The target is the Arm DNA-binding domain-containing protein from Wielerella bovis.

Target sequence: MALNDKQIRLAKAIGKKQKLTDGNGLYLEITPKGTKVFRFDFAIQRKCQTLTIGKYPAVSLSEARIAAENARIQVSLGNNPATAKQETIAARKTTFFNITTQWHNAY

Starting binder sequence: SRYEEAEEELKRIVSKYIDDEESVRLFVKYFLIFNDVENMSPEELEKKLEKLDKVLEKRKKSS

In silico complex, binder last:
């Protein structure tokens, strides 16, 4: 069942991670403290991976859907959108640590 | 710049299949995020844009 803005707005922290699905691999993750992050699950070569799109409300539901559609197209073309995003950030001298730090801080 | 050239060509291609200007802009934004166009050869970029054009055409026909 697809998400809508009312569901996202009304979703509250419950002290544990939550996953609210939109479909086709896109979902909203709600952290134990209530941070809302759009993520996209995909598979490449039988390995499941997750792309982090961005935080709600800075990234709207409509923007997250467009980003997920673009990522699905990259997968269909044989590209890994999570790896490509990481390489693009490194090439622009944005520190590789921005992505890695986000993952470490989530633990 | 290679980035500006890629952005212009992406807008031209995506606009053929998506009517909403904001949706075109966002699609182009995320394509550039998911691809490092500044480090692609001109040949690599041309091939990737051709593949995108074909994928978008097929998806429109399937809609």

Every structure and every effect on binding described here comes from computation, not from experiment.

Trial 1. In the binder's second helix, Leu26 rests against the target's Glu63 and Ile66. Is L26G predicted to impair binding?

Result: Yes, severely, and the complex can no longer be modelled with confidence. Glycine has no side chain to cover the target's Ile66, and its flexibility tends to destabilise helices. Either could account for the loss. The starting binder remains the best design so far.

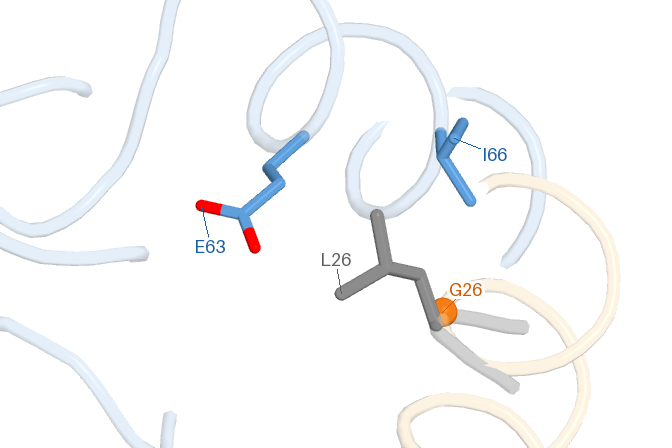
L26G is shown beside the target's Glu63 and Ile66, with the old side chain gray, the new one orange and target residues blue. These views use one predicted model apiece and draw its polar contacts as dashes; the text counts only contacts that most of the models share.

Trial 2. L26M changes the same binder position, while D36E lengthens Asp36, a loop residue lying against the target's Thr88. Is this pair expected to be favourable for binding?

Result: No, it is strongly unfavourable, and no reliable bound arrangement emerges. Methionine is still hydrophobic and glutamate still acidic, but both are longer and more flexible than the residues they replace. That may matter, though the two substitutions cannot be judged separately.

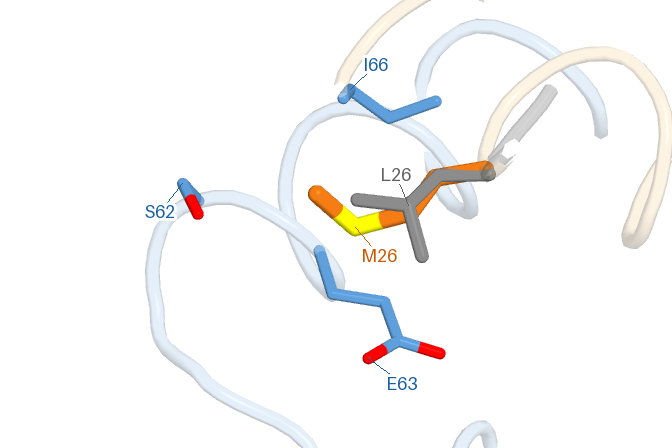
L26M is shown with the target's Ser62, Glu63 and Ile66.

Trial 3. The binder's Ile33, in the second helix, touches the target's Lys85 and makes a backbone hydrogen bond with Thr88. Its Val55, in the third helix, meets the target's Ile73. Are I33M and V55I together deleterious to predicted binding?

Result: No, they are advantageous. Both new residues keep the same partners, although a backbone hydrogen bond between the binder's Phe27 and the target's Asn70 disappears. Methionine may fit more easily along the hydrocarbon stem of Lys85, and isoleucine offers Ile73 an extra carbon, but neither can be credited alone. Both are carried forward in the new best design so far.

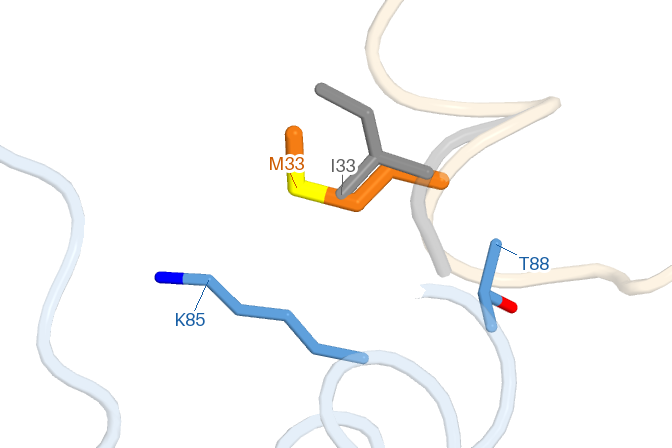
I33M is shown with the target's Lys85 and Thr88.

Trial 4. The binder's Leu32 only grazes the target's Thr88 and Arg92, while its neighbour Met33 lies along Lys85 and makes the backbone bond to Thr88. Is L32Y with M33Q bad news for modelled binding?

Result: Yes, binding suffers greatly, and the binder's placement becomes uncertain. Glutamine puts a polar amide where methionine offered a nonpolar surface, and tyrosine adds a bulky ring next door. Either might disturb this end of the second helix.

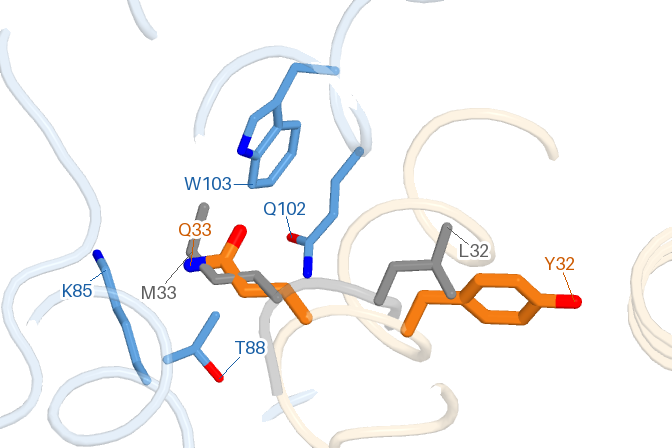
M33Q and L32Y are shown with the target's Lys85, Thr88, Gln102 and Trp103.

Trial 5. The binder's Phe27, in the second helix, spreads over the target's Ile66, Glu69, Asn70 and Ile73. Its Lys61, near the end of the third helix, has no lasting contact with the target. After F27W and K61R, is the binder predicted to bind more or less avidly?

Result: Apparently neither; binding looks about the same. Trp27 keeps Ile66, Glu69 and Asn70 but loses Ile73, and Arg61 stays clear of the target. Elsewhere, the binder's Lys48 settles against the target's Leu77. A larger aromatic ring seems acceptable at position 27, but the pair brings no clear gain and is not kept.

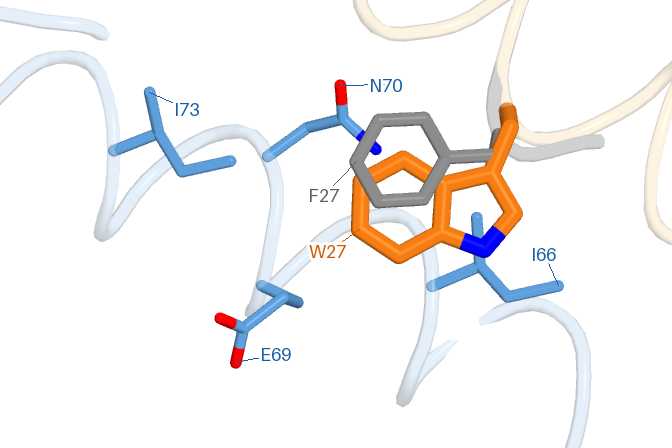
F27W is shown with the target's Ile66, Glu69, Asn70 and Ile73.

Trial 6. At the end of the binder's second helix, Phe34 nestles among the target's Leu51, Asn70, Ala71, Gln74, Pro81 and Lys85. Is the F34L variant predicted to be better, worse or a tie?

Result: Far worse, with no trustworthy model of the complex. Leucine is hydrophobic too, but it is smaller and lacks a flat ring. It probably cannot fill this pocket, which suggests that shape matters here as well as nonpolar character.

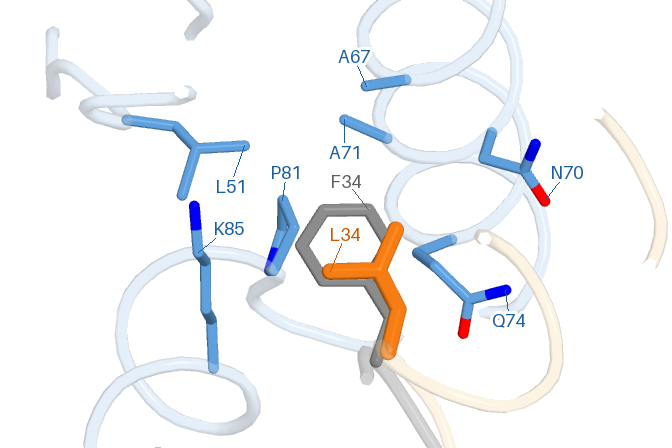
F34L is shown with the target's Leu51, Ala67, Asn70, Ala71, Gln74, Pro81 and Lys85.

Trial 7. The binder's Phe27 covers the target helix from Ile66 to Ile73, and its Asp36 now just brushes the target's Thr88 and Ala91. Do F27G and D36A impair computed binding?

Result: Yes, binding is badly impaired, and the binder has no dependable position on the target. Removing a well-engaged ring and putting glycine in a helix is the likelier cause, but a cost from losing the loop aspartate cannot be excluded.

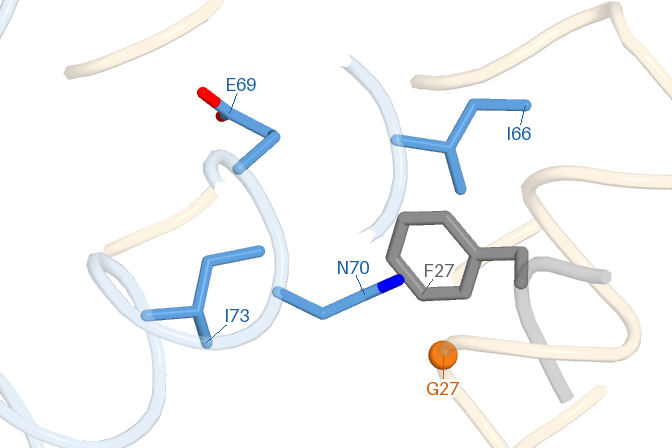
F27G is shown with the target's Ile66, Glu69, Asn70 and Ile73.

Trial 8. In the binder's third helix, Lys48 makes only glancing contact with the target's Gln74 and Asn79. Is K48N expected to be a favourable change?

Result: No, it is unfavourable. Asn48 lightly touches the target's Leu77 and Asn79, and the backbone bond from the binder's Phe27 to the target's Asn70 returns. These contacts do not explain the decline. Asparagine suits helices less well than lysine and carries no charge, either of which might contribute.

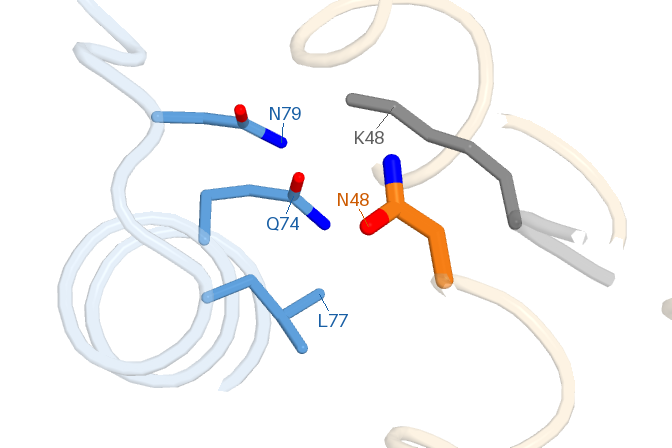
K48N is shown with the target's Gln74, Leu77 and Asn79.

Trial 9. F34Y adds a hydroxyl to the binder's Phe34, the ring seated in the target pocket that includes Leu51, Ala71 and Pro81. Is it deleterious to predicted binding?

Result: Yes, plainly so, though less than leucine is. Tyr34 keeps most of the pocket contacts but loses the target's Pro81. The binder's Leu52 gains contact with the target's Ile73 and its Phe27 regains the backbone bond to Asn70, without making up the difference. The ring probably preserves much of the fit, while the hydroxyl may be awkward to bury.

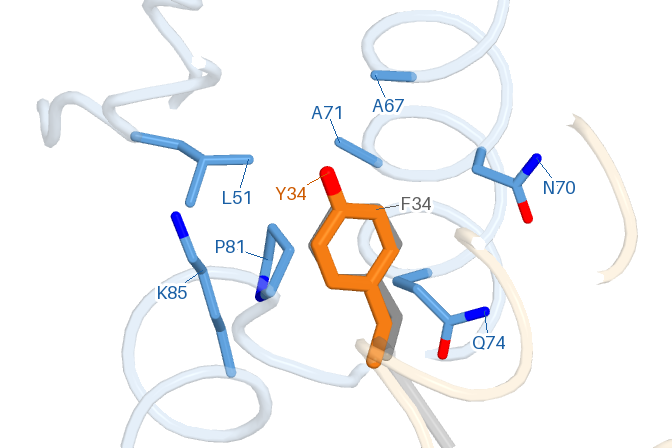
F34Y is shown with the target's Leu51, Ala67, Asn70, Ala71, Gln74, Pro81 and Lys85.

Trial 10. The binder's Leu26 sits against the target's Glu63 and Ile66, and its Leu32 skims Thr88 and Arg92. Is L26I with L32A bad news for modelled binding?

Result: Yes, binding suffers, and the binder shifts on the target. Ile26 keeps the same partners, while Ala32 meets the target's Trp103. The binder's Phe27 bonds to Asn70 and its Leu52 reaches Ile73, but its Met33 loses the backbone bond to Thr88. Isoleucine's branching near the backbone or alanine's small size could be reseating the helix.

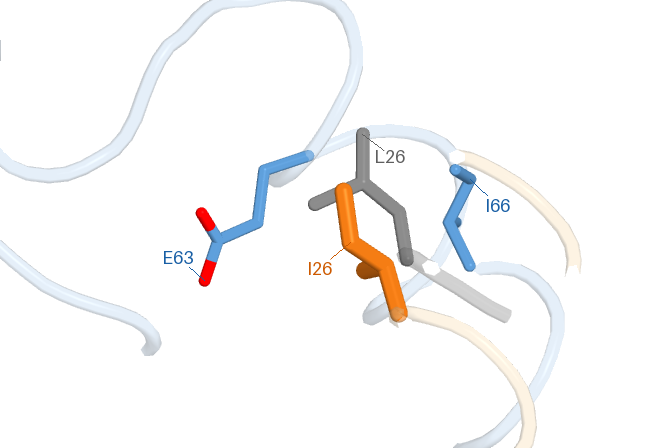
L26I is shown with the target's Glu63 and Ile66.

Trial 11. The binder's Phe27 lies across the target's Ile66, Glu69, Asn70 and Ile73. One helical turn along, its Phe31 makes a backbone hydrogen bond with Asn70. After F27T and F31T, is the binder expected to bind more or less avidly?

Result: Much less avidly, it seems. Thr31 still hydrogen-bonds to Asn70, but Thr27 hardly reaches Ile66 and Asn70. The binder's Asp36 also ends up against the target's Glu87, bringing like charges together. Small polar side chains probably cannot replace the surface of these rings, although the cost of each substitution is unknown.

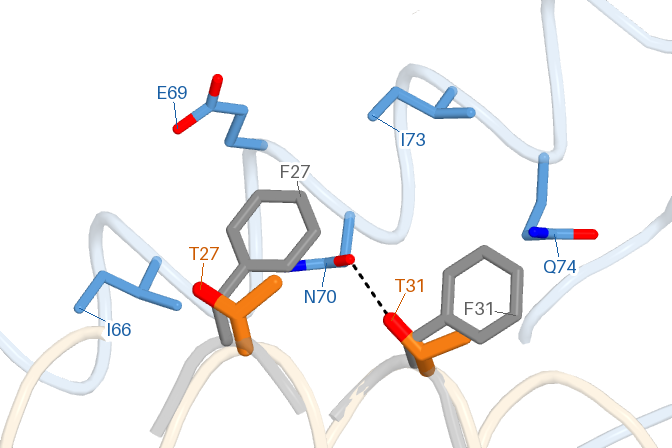
F27T and F31T are shown with the target's Ile66, Glu69, Asn70, Ile73 and Gln74.

Trial 12. In the binder's first helix, Tyr3 has only a faint contact with the target's Arg92. Does Y3W come out better, worse or tied in the prediction?

Result: Worse. A larger ring could in principle stack against arginine, but Trp3 touches Arg92 just as faintly. The binder's Phe27 gains its backbone bond to the target's Asn70, and its Leu52 meets Ile73. Nothing in these contacts accounts for the drop.

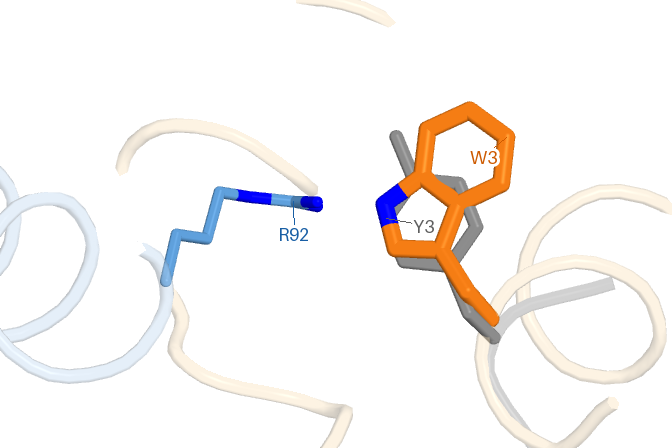
Y3W is shown with the target's Arg92.

Trial 13. L26F puts an aromatic ring where the binder's Leu26 meets the target's Glu63 and Ile66. Is it predicted to impair binding?

Result: No, binding is left essentially intact. Phe26 touches the same target residues. Given the large loss with glycine, the position appears to need nonpolar bulk, but more than leucine provides adds little. Leu26 stays in the best design so far.

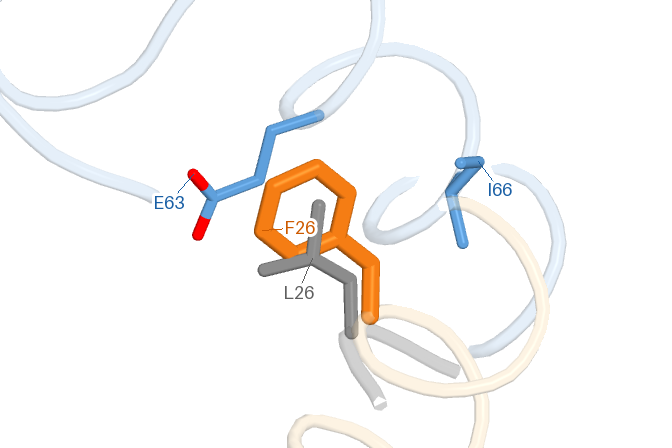
L26F is shown with the target's Glu63 and Ile66.

Trial 14. Y3E replaces the binder's Tyr3, at the fringe of the target's Arg92, and F27W enlarges the ring lying on the target's Ile66, Glu69, Asn70 and Ile73. Is the combination expected to be favourable?

Result: No, it is unfavourable. Trp27 keeps all those partners, but Glu3 forms no lasting contact, despite a charge that could attract arginine. The binder's Met33 loses its backbone bond to the target's Thr88, and its Phe34 loses Lys85. Since F27W is tolerated alongside K61R, suspicion falls on Y3E, though it is not tested alone.

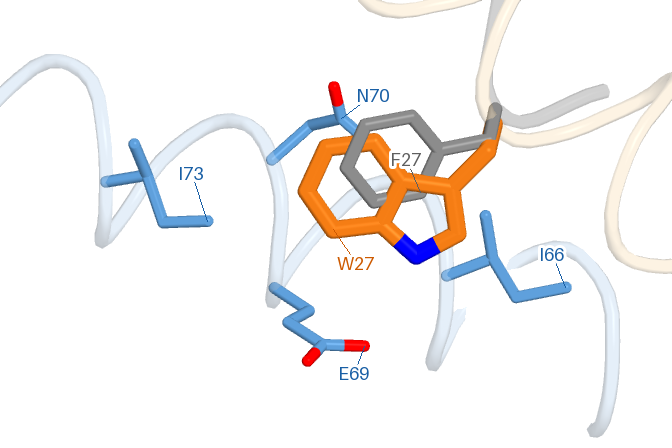
F27W is shown with the target's Ile66, Glu69, Asn70 and Ile73.

Trial 15. L32M changes the binder residue that grazes the target's Thr88 and Arg92. M33I restores the original isoleucine where methionine touches Lys85 and makes a backbone bond with Thr88. Is the pair deleterious to computed binding?

Result: Yes, strongly deleterious. Met32 has no persistent target contact, and Ile33 keeps Lys85 but lacks the Thr88 bond. The backbone bond to the target's Asn70 passes from the binder's Phe31 to its Phe27, and its Lys48 gains a hydrogen bond to the target's Asn79. Ile33 does make the Thr88 bond in the starting design, so the loss may reflect this combination more than isoleucine itself.

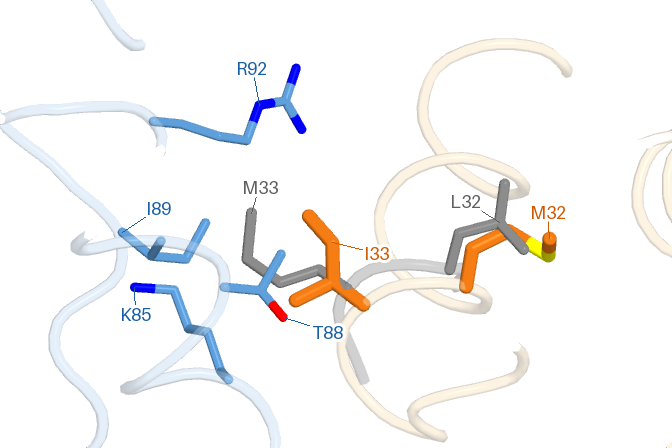
M33I and L32M are shown with the target's Lys85, Thr88, Ile89 and Arg92.

Trial 16. Midway along the binder's second helix, Tyr30 hydrogen-bonds to the target's Glu63 and leans on Glu63, Ala67 and Asn70. Is Y30W bad news for predicted binding?

Result: No, it is good news: binding rises. Trp30 retains those contacts, including a hydrogen bond to Glu63, and also reaches the target's Ile53 and Lys85. Its broader ring probably fills space that tyrosine leaves open, while its ring NH can stand in for the hydroxyl as a hydrogen-bond donor. Y30W joins I33M and V55I in the new best design so far.

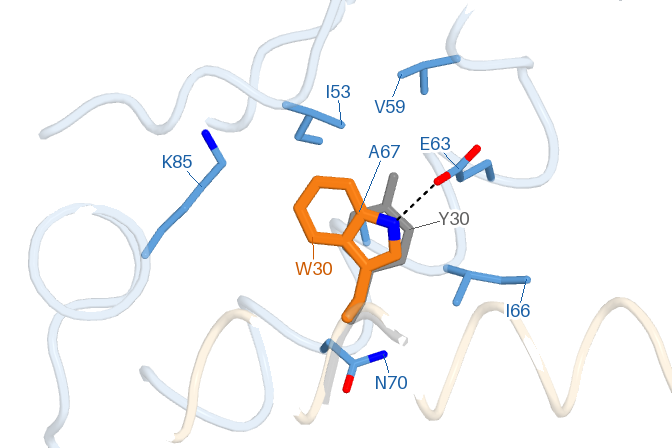
Y30W is shown with the target's Ile53, Val59, Glu63, Ile66, Ala67, Asn70 and Lys85.

Trial 17. Early in the binder's second helix, Ser23 only just reaches the target's Ile66. After S23R, is the binder predicted to bind more or less avidly?

Result: Apparently neither; binding looks unchanged. Arg23 makes fuller contact with Ile66, presumably through its long hydrocarbon stem, but forms no salt bridge. Extra contact at this edge seems to be worth little, and the substitution is not kept.

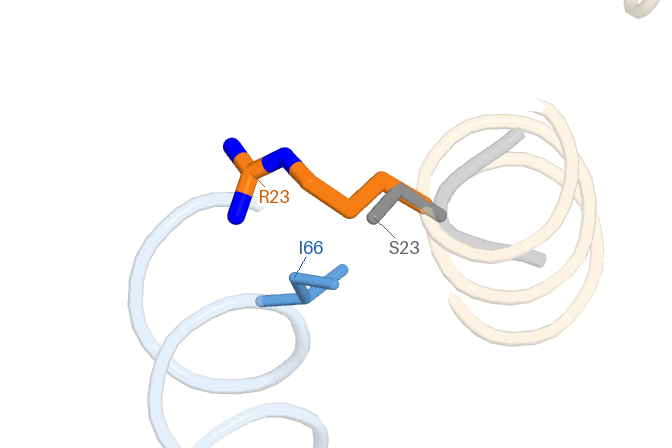
S23R is shown with the target's Ile66.

Trial 18. The binder's Phe31 engages the target through a backbone hydrogen bond with Asn70. Is the F31M variant computed to be better, worse or a tie?

Result: Far worse. Met31 rests against Asn70, but the hydrogen bond is gone. The contacts alone hardly explain so large a loss. The rigid ring may help hold the binder's helices in their binding arrangement, which would also fit the poor showing of the variant containing F31T.

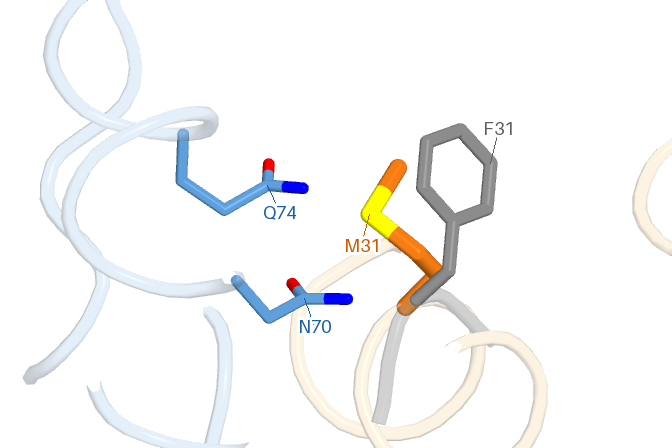
F31M is shown with the target's Asn70 and Gln74.

Trial 19. The binder's Phe34 fills the pocket lined by the target's Leu51, Asn70, Ala71, Gln74, Pro81 and Lys85. Is F34Q predicted to impair binding?

Result: Yes, severely, leaving no convincing model of the bound state. Glutamine removes the ring and offers a polar amide to a partly nonpolar hollow. Together with the leucine and tyrosine results, this suggests that the pocket prefers an aromatic ring without a polar tip.

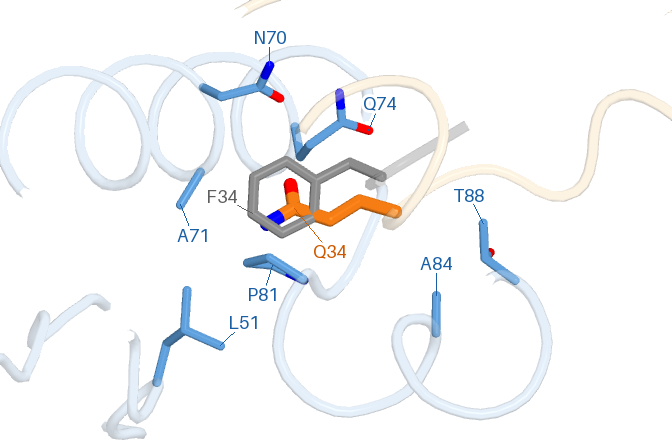
F34Q is shown with the target's Leu51, Asn70, Ala71, Gln74, Pro81, Ala84 and Thr88.

The best design overall comes from trial 16 and carries Y30W, I33M and V55I. It is predicted to bind far better than the starting binder, and its interface is modelled with confidence.

Final binder sequence: SRYEEAEEELKRIVSKYIDDEESVRLFVKWFLMFNDVENMSPEELEKKLEKLDKILEKRKKSS

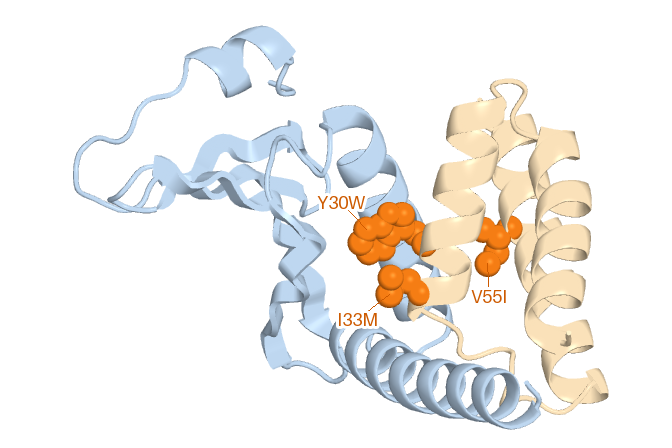
The whole final complex is shown with the target pale blue, the binder pale orange and the side chains that differ from the start as orange spheres.

The predictions favor a binder whose second helix lays large, mostly aromatic side chains along the target helix running from Glu63 to Gln74. Binder position 34 does best with phenylalanine, in the pocket by the target's Leu51, Ala71 and Pro81. Position 30 does better with tryptophan than tyrosine, reaching the target's Ile53 and Lys85 while still bonding to Glu63. Position 31 favors phenylalanine, position 27 a large ring such as phenylalanine or probably tryptophan, and position 26 leucine or phenylalanine over the target's Ile66.

Around this core, the binder's Met33 and Ile55 are favored as a pair, with Met33 against the target's Lys85 and Ile89 and Ile55 against Ile73. The final model also has salt bridges from the binder's Lys29 to the target's Glu63 and from its Arg59 to Glu69. Hydrogen bonds link the binder's Asn35 to the target's Gln74 and, through backbone, its Leu32 to Arg92 and Met33 to Thr88. Lys29, Asn35 and Arg59 are never varied, so their worth is untested.

The predictions argue against glycine or small polar residues in place of the large side chains of the second helix, and against giving up the ring at position 31 or 34. Lightly touching residues are not necessarily free to change: every variant that alters the binder's Tyr3, Leu32, Asp36 or Lys48 fares worse, though often with a second substitution present. Added bulk is most clearly favored where it reaches new target surface while keeping the existing polar contact, as tryptophan does at position 30.